A binder to this site on the bacterial 50S ribosomal protein L25 faces a mixed chemical problem. The surface offers a strand edge with backbone groups to satisfy, hydrophobic side chains to cover, and glutamates that are costly to pull out of water. The starting binder, a 63-residue miniprotein, meets it with a small sheet and a helix.

Target sequence: MDGKKGNTFVHKVQTTPFATHFEHVEFLSVNMSEETEVETEIVLVGEAAGVKAGGVLAQNLYTVIVSATPSNLPERIEVDVTNLNLGDAITVADLPENNDYKVVSDGEEQIAAA

Starting binder: SSRLRMALVDLDTGYVVFYSEYEMKPDDDEENRKVALFMRNLARTQARKKGLKNYEILSEVSN

Every structure here is a prediction, and every binding outcome is inferred from those structures rather than measured. Substitutions always refer to the binder.

## Round 1

Swap in R5->L, V35->F, T45->R and R48->F, and predicted binding is far weaker. The variant has no reliable placement, so only the old contacts offer clues. Binder R5 and T45 hydrogen-bond to the backbone of target G6 and E39, respectively, and binder R48 forms a salt bridge with E39. Leucine and phenylalanine cannot supply such polar bonds.

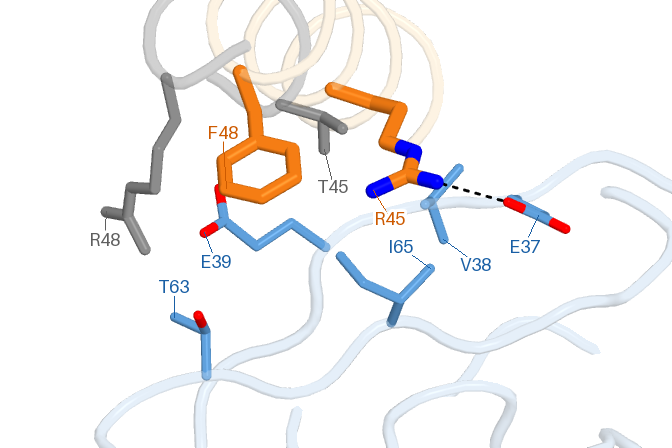
T45->R and R48->F near target E37, V38 and E39, with old side chains gray, new ones orange and target residues blue. These views use one predicted model apiece and draw its polar contacts as dashes; the text goes by what most predictions agree on, which may be fewer bonds.

## Round 2

The variant with D12->N, T13->R, E31->A and N63->E is predicted to preserve affinity, roughly. Binder positions 12 and 13 make no steady target contact either way. A31 keeps only a glancing touch on target M32, while E63 settles against target K5. These peripheral positions seem tolerant, but the starting design remains the running best.

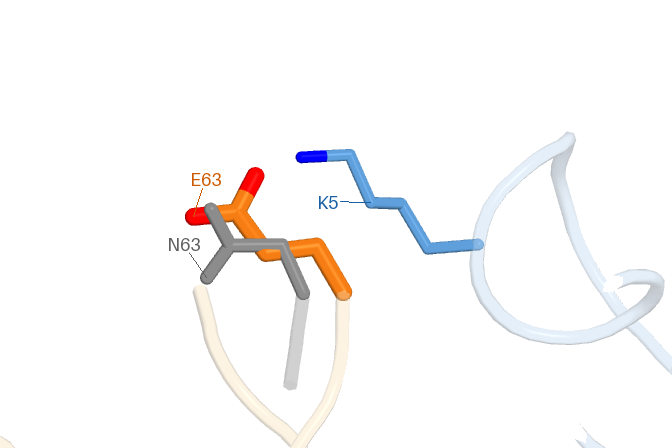
N63->E beside target K5.

## Round 3

The bottom line on Y15->F, E31->I, N41->R and A47->I is much poorer predicted binding, with the binder's position uncertain. Binder Y15 originally lies against target F18 and H21, and N41 hydrogen-bonds to the backbone of target E39. Arginine may be too long to reproduce that bond.

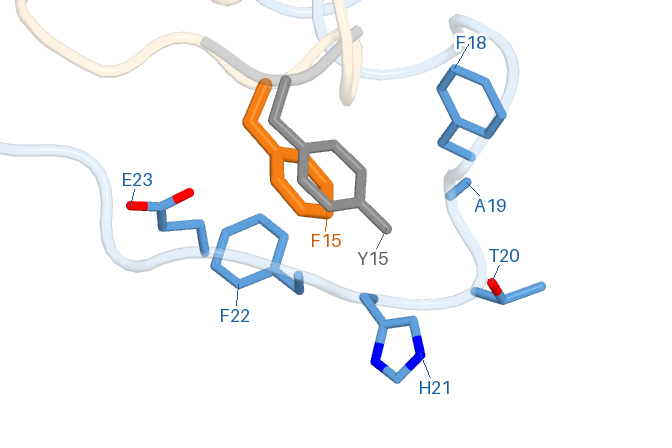
Y15->F, overlaid on the earlier pose, near target F18 and H21.

## Round 4

Modelling places Y15->E, F18->Y, F38->L and L42->I far below the running best, without a trustworthy complex. Binder F38 normally fills a largely hydrophobic patch of target V30, T36, V38, T69, P70 and L73, with binder L42 also covering V38. Leucine offers less surface than the ring, a plausible contributor to the loss.

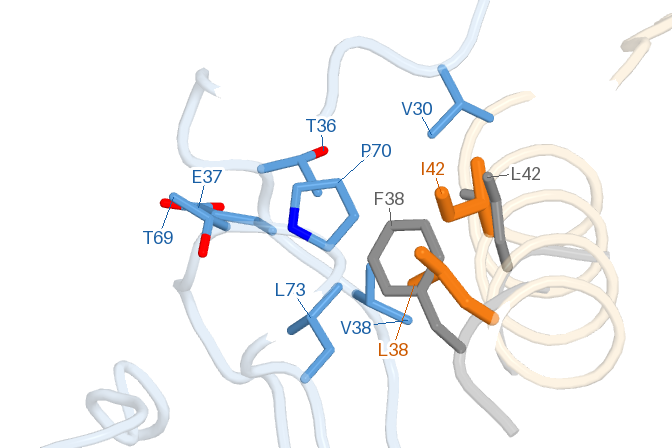
F38->L and L42->I near target V30, V38, P70 and L73.

## Round 5

With R5->N, K34->R, T45->I and K50->R, the binder is predicted to be much weaker and finds no settled position. Isoleucine lacks the hydroxyl that T45 can offer the backbone of target E39. Binder K34's bond to the backbone of target S71 and K50's salt bridge with target E26 are also at stake, although arginine preserves their charge.

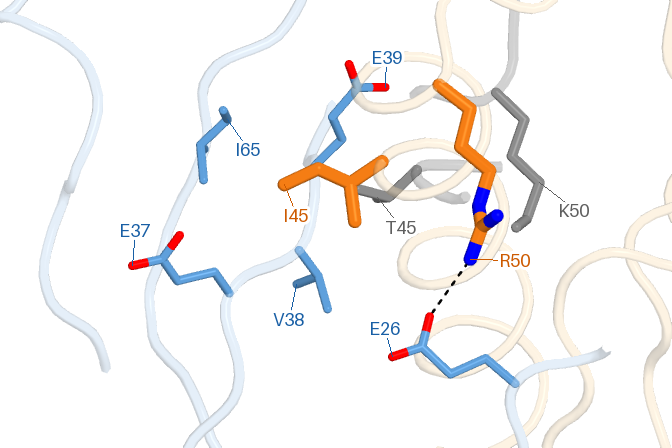
T45->I and K50->R near target E26, V38 and E39.

## Round 6

The combination G14->A, F38->L, L42->V and E60->D is predicted to lower affinity, and the pose shifts. Binder L38 reaches target F27, P70 and L73 but leaves V30, T36, V38 and T69, while V42 only grazes target V38. Binder Y19 also loses its backbone bond to target E26. Shrinking the helix's hydrophobic side chains may unseat the strand too.

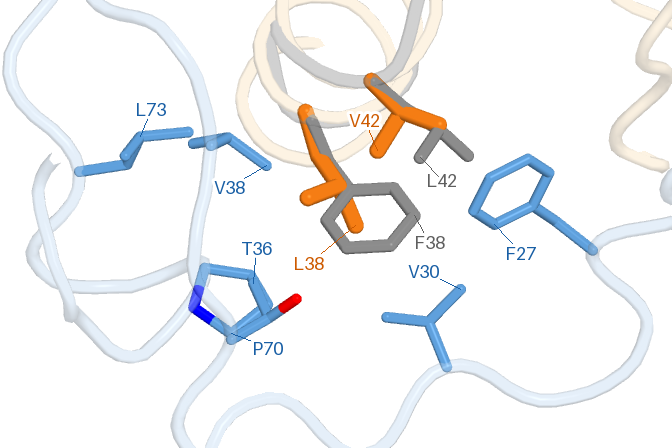
F38->L and L42->V, with the old binder overlaid on the new pose, near target F27, V38 and L73.

## Round 7

For E21->F, R33->T, L42->E and N63->M, the predicted result is far poorer binding and no dependable pose. Threonine cannot keep binder R33's salt bridge with target E75, and E42 brings a charge where leucine covers target V38. Binder E21 pairs with target L28 and V30 through its backbone, which phenylalanine could in principle still do.

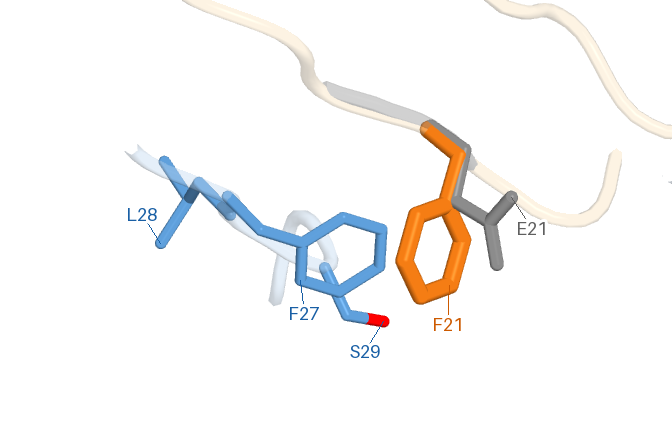
E21->F, overlaid on the earlier pose, near target F27, L28 and S29.

## Round 8

S20->A, E31->D, L42->E and R48->Q together rank far below the running best in predicted binding, with the docking unresolved. Glutamate again replaces the leucine against target V38, and glutamine removes the positive charge facing target E39. Both plausibly suit this hydrophobic and acidic stretch poorly.

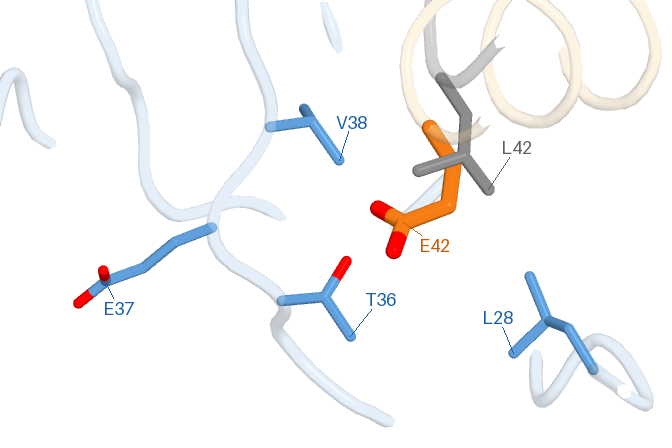
L42->E near target T36, E37 and V38.

## Round 9

Introduce A7->I, E21->N, F38->M and T45->V, and expected binding drops sharply, leaving no credible placement. Isoleucine adds bulk where binder A7 meets target F9, and methionine trades F38's rigid ring for a flexible chain. Valine mimics T45's shape but has no hydroxyl for the backbone of target E39.

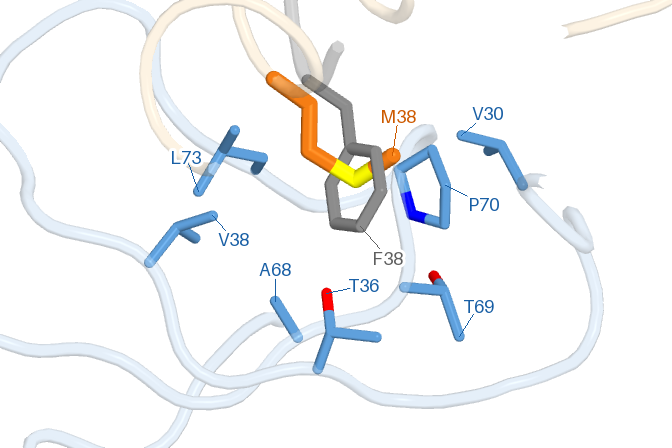
F38->M near target V30, V38, P70 and L73.

## Round 10

The variant carrying R5->M, Y22->H, K34->I and F38->L is predicted to lose much affinity, and its pose is uncertain. Binder Y22 and F38 both cover target V30, so smaller replacements may thin the same hydrophobic cluster. Positions 5 and 34 also lose side chains that bond to the target backbone.

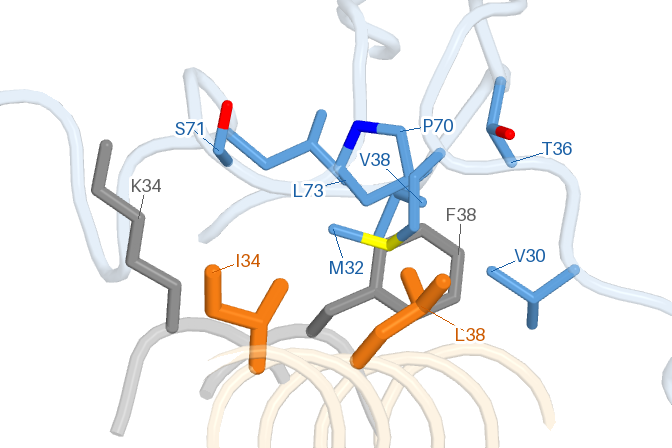
F38->L and K34->I near target V30, P70, S71 and L73.

## Round 11

The verdict on V16->A, L37->R, Q46->K and K50->R is greatly improved predicted binding, and all four carry forward into a new running best. Binder Q46 only brushes target E26, whereas K46 forms a salt bridge with it, and R50 retains the bridge made by lysine. R37 lies against target E75. Binder A16 gains a backbone bond to target H21 and contact with F22.

Elsewhere, binder K49 gains a salt bridge with target E37, while binder R33 and K34 lose their polar bonds. Better charge matching is a reasonable explanation, but no substitution is isolated, and K50->R also appears in the unfavorable round 5.

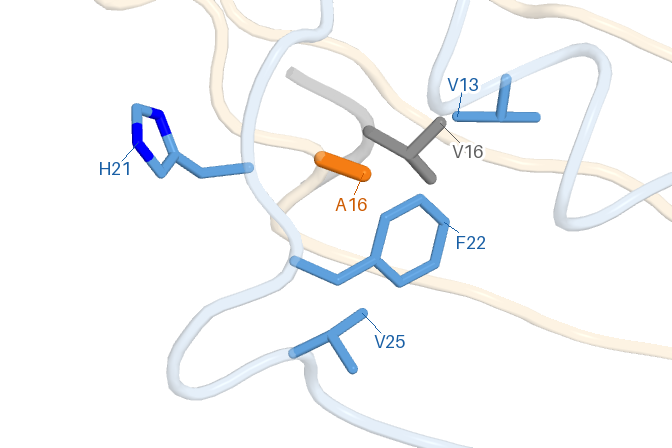
V16->A near target V13, H21, F22 and V25.

## Round 12

The prediction for R5->M, E21->P, L58->F and S62->P falls far below the new running best. Proline has no amide hydrogen, and P21 loses the backbone bonds to target L28 and V30. Binder V17 also loses its pairing with target E26, suggesting a disrupted shared sheet. Binder M5 keeps contact with target F9, while F58 leaves it for V13 and T16.

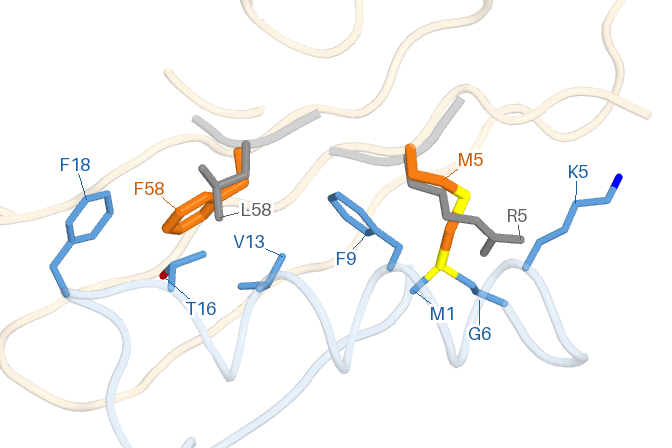
L58->F and R5->M near target F9, V13 and T16.

## Round 13

Swap in R5->E, G14->A, F38->P and N41->D, and the modelled binder is far weaker, with no clear placement. Proline removes the ring from the hydrophobic patch and may distort the helix. Aspartate puts a negative charge where binder N41 bonds to the backbone of target E39.

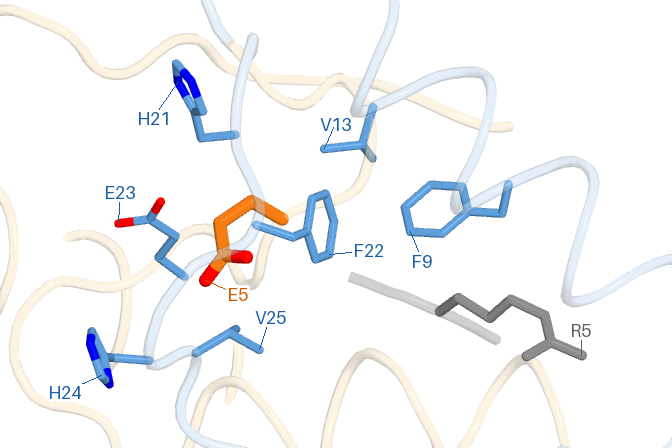
R5->E, overlaid on the earlier pose, near target F9, V13 and F22.

## Round 14

The set Y15->H, M24->Q, A36->F and L58->I is predicted to enhance affinity and becomes the running best. Binder I58 keeps leucine's contacts with target F9 and V13 and adds K12, perhaps a better fit against this target helix. H15 stays against target H21 but gives up tyrosine's hydrogen bond to target E23. Positions 24 and 36 make no steady target contact before or after, so the contacts explain the gain only partly.

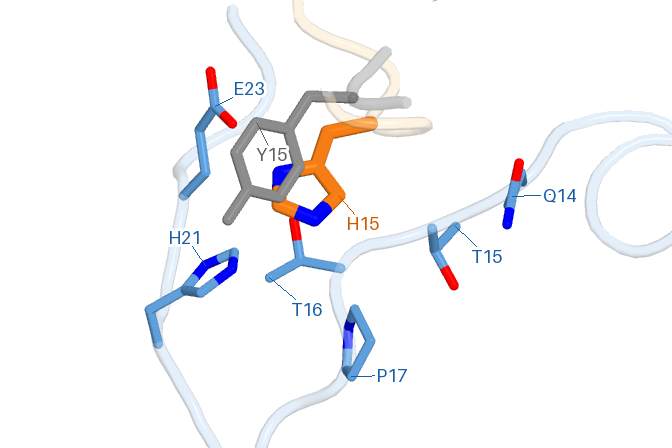
Y15->H near target H21 and E23.

## Round 15

The bottom line on R3->D, V17->H, R37->I and F38->M is much poorer predicted binding. Binder H17 keeps the backbone pairing with target E26, but I37 loses arginine's hydrogen bond to the backbone of target L73. M38 still reaches target V30, V38, P70 and L73 but misses T36 and T69, suggesting that methionine fills the patch incompletely.

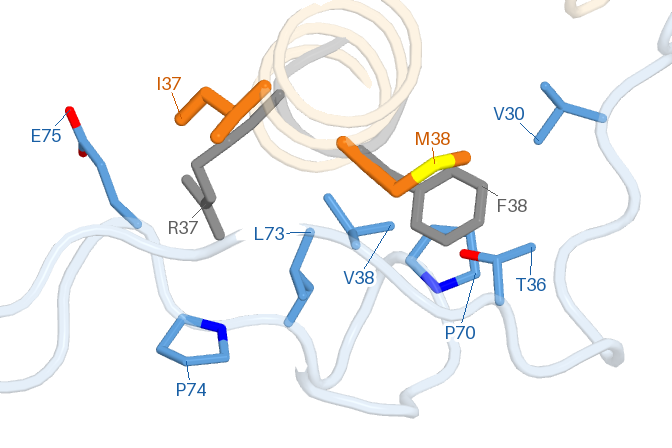
F38->M and R37->I near target V30, V38, L73 and E75.

## Round 16

Modelling puts H15->Y, A16->V, K46->L and R50->K far below the running best. Three of these restore starting residues: binder Y15 still meets target H21, K50 still bridges to target E26, and V16 gains a backbone bond to H21, which therefore does not require alanine. L46 loses steady target contact, making its missing salt bridge with E26 the clearest suspect.

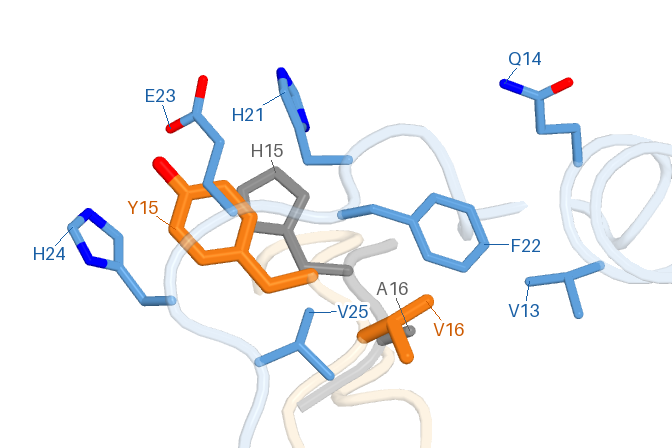
A16->V and H15->Y near target H21, F22 and V25.

## Round 17

With Y19->F, F38->V, M39->E and R50->M, predicted binding is far weaker and the arrangement unreliable. Phenylalanine keeps the ring that binder Y19 sets against target M1, F9 and F27. The other changes look harsher: valine shrinks the side chain in the hydrophobic patch, glutamate brings charge toward target V30, and methionine cannot bridge to target E26.

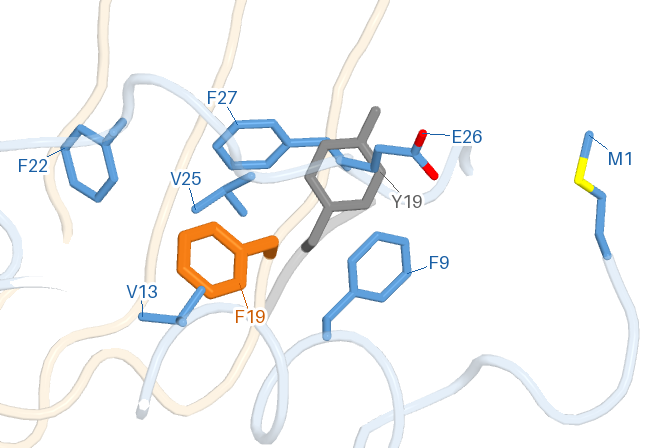
Y19->F near target M1, F9 and F27.

## Round 18

The variant with F18->Y, N41->Q, K46->M and R50->A is predicted to lower affinity greatly. Binder Y18 preserves contact with target E26 and L28, but Q41 loses the bond to the backbone of target E39. M46 and A50 give up both salt bridges to E26, which probably leaves that carboxylate poorly compensated.

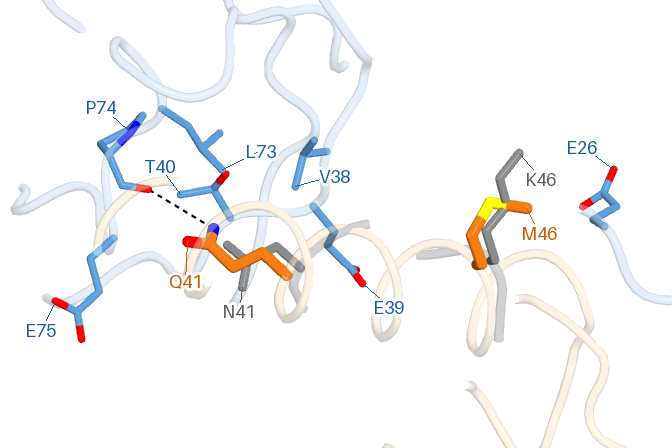
N41->Q and K46->M near target E26, E39 and L73.

## Round 19

For H15->Y, Q24->E, N41->L and K46->E, the computed outcome is much poorer binding. Binder Y15 keeps contact with target H21, and position 24 still makes no steady contact. L41 cannot hydrogen-bond to the backbone of target E39, and E46 sets a negative charge close to target E26, likely turning attraction into repulsion.

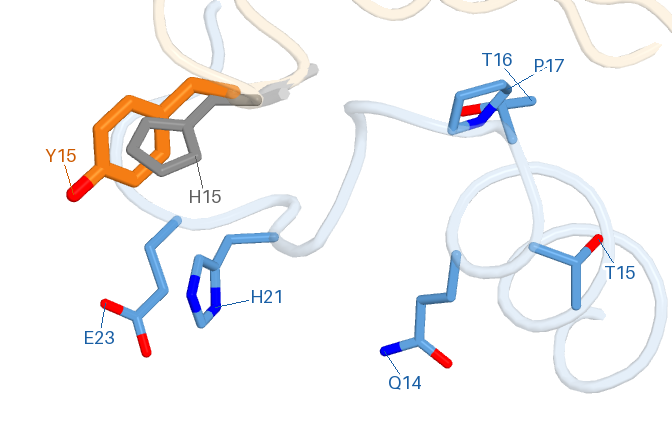
H15->Y near target H21 and E23.

## What the target wants

The best design is the one from round 14, combining its substitutions with those of round 11. It is predicted to bind far better than the start, with a confidently modelled interface.

Final binder: SSRLRMALVDLDTGHAVFYSEYEQKPDDDEENRKVFRFMRNLARTKARKRGLKNYEIISEVSN

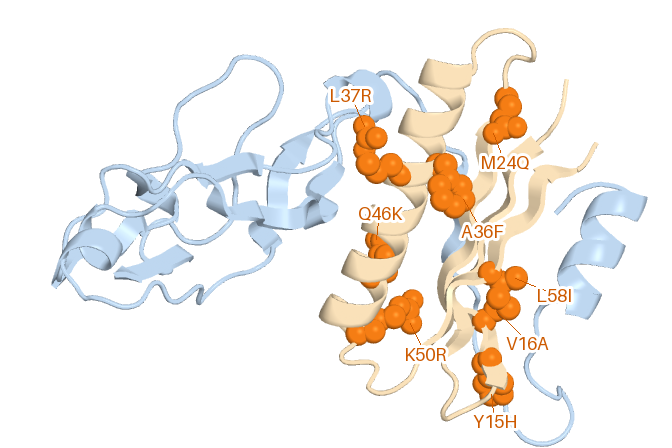
The final complex, with the target pale blue, the binder pale orange and side chains that differ from the start as orange spheres.

Because substitutions always come in groups, these preferences are inferences. The predictions favor an unbroken binder strand, with V17, Y19 and E21 pairing through their backbones with target E26, L28 and V30. They favor a large aromatic at binder position 38, since every variant replacing F38 fares worse, with hydrophobic Y22, M39 and L42 around target V30 and V38. Binder A7, Y19 and I58 provide similar cover for target F9.

Around this core, the predictions favor positive side chains facing the glutamates: binder K46 and R50 at target E26, R48 at E39, K49 at E37 and R37 near E75. Short polar N41 and T45 suit the backbone of target E39. They disfavor proline in the pairing strand, smaller or charged residues in the hydrophobic core, and neutral or acidic replacements for the lysine facing target E26.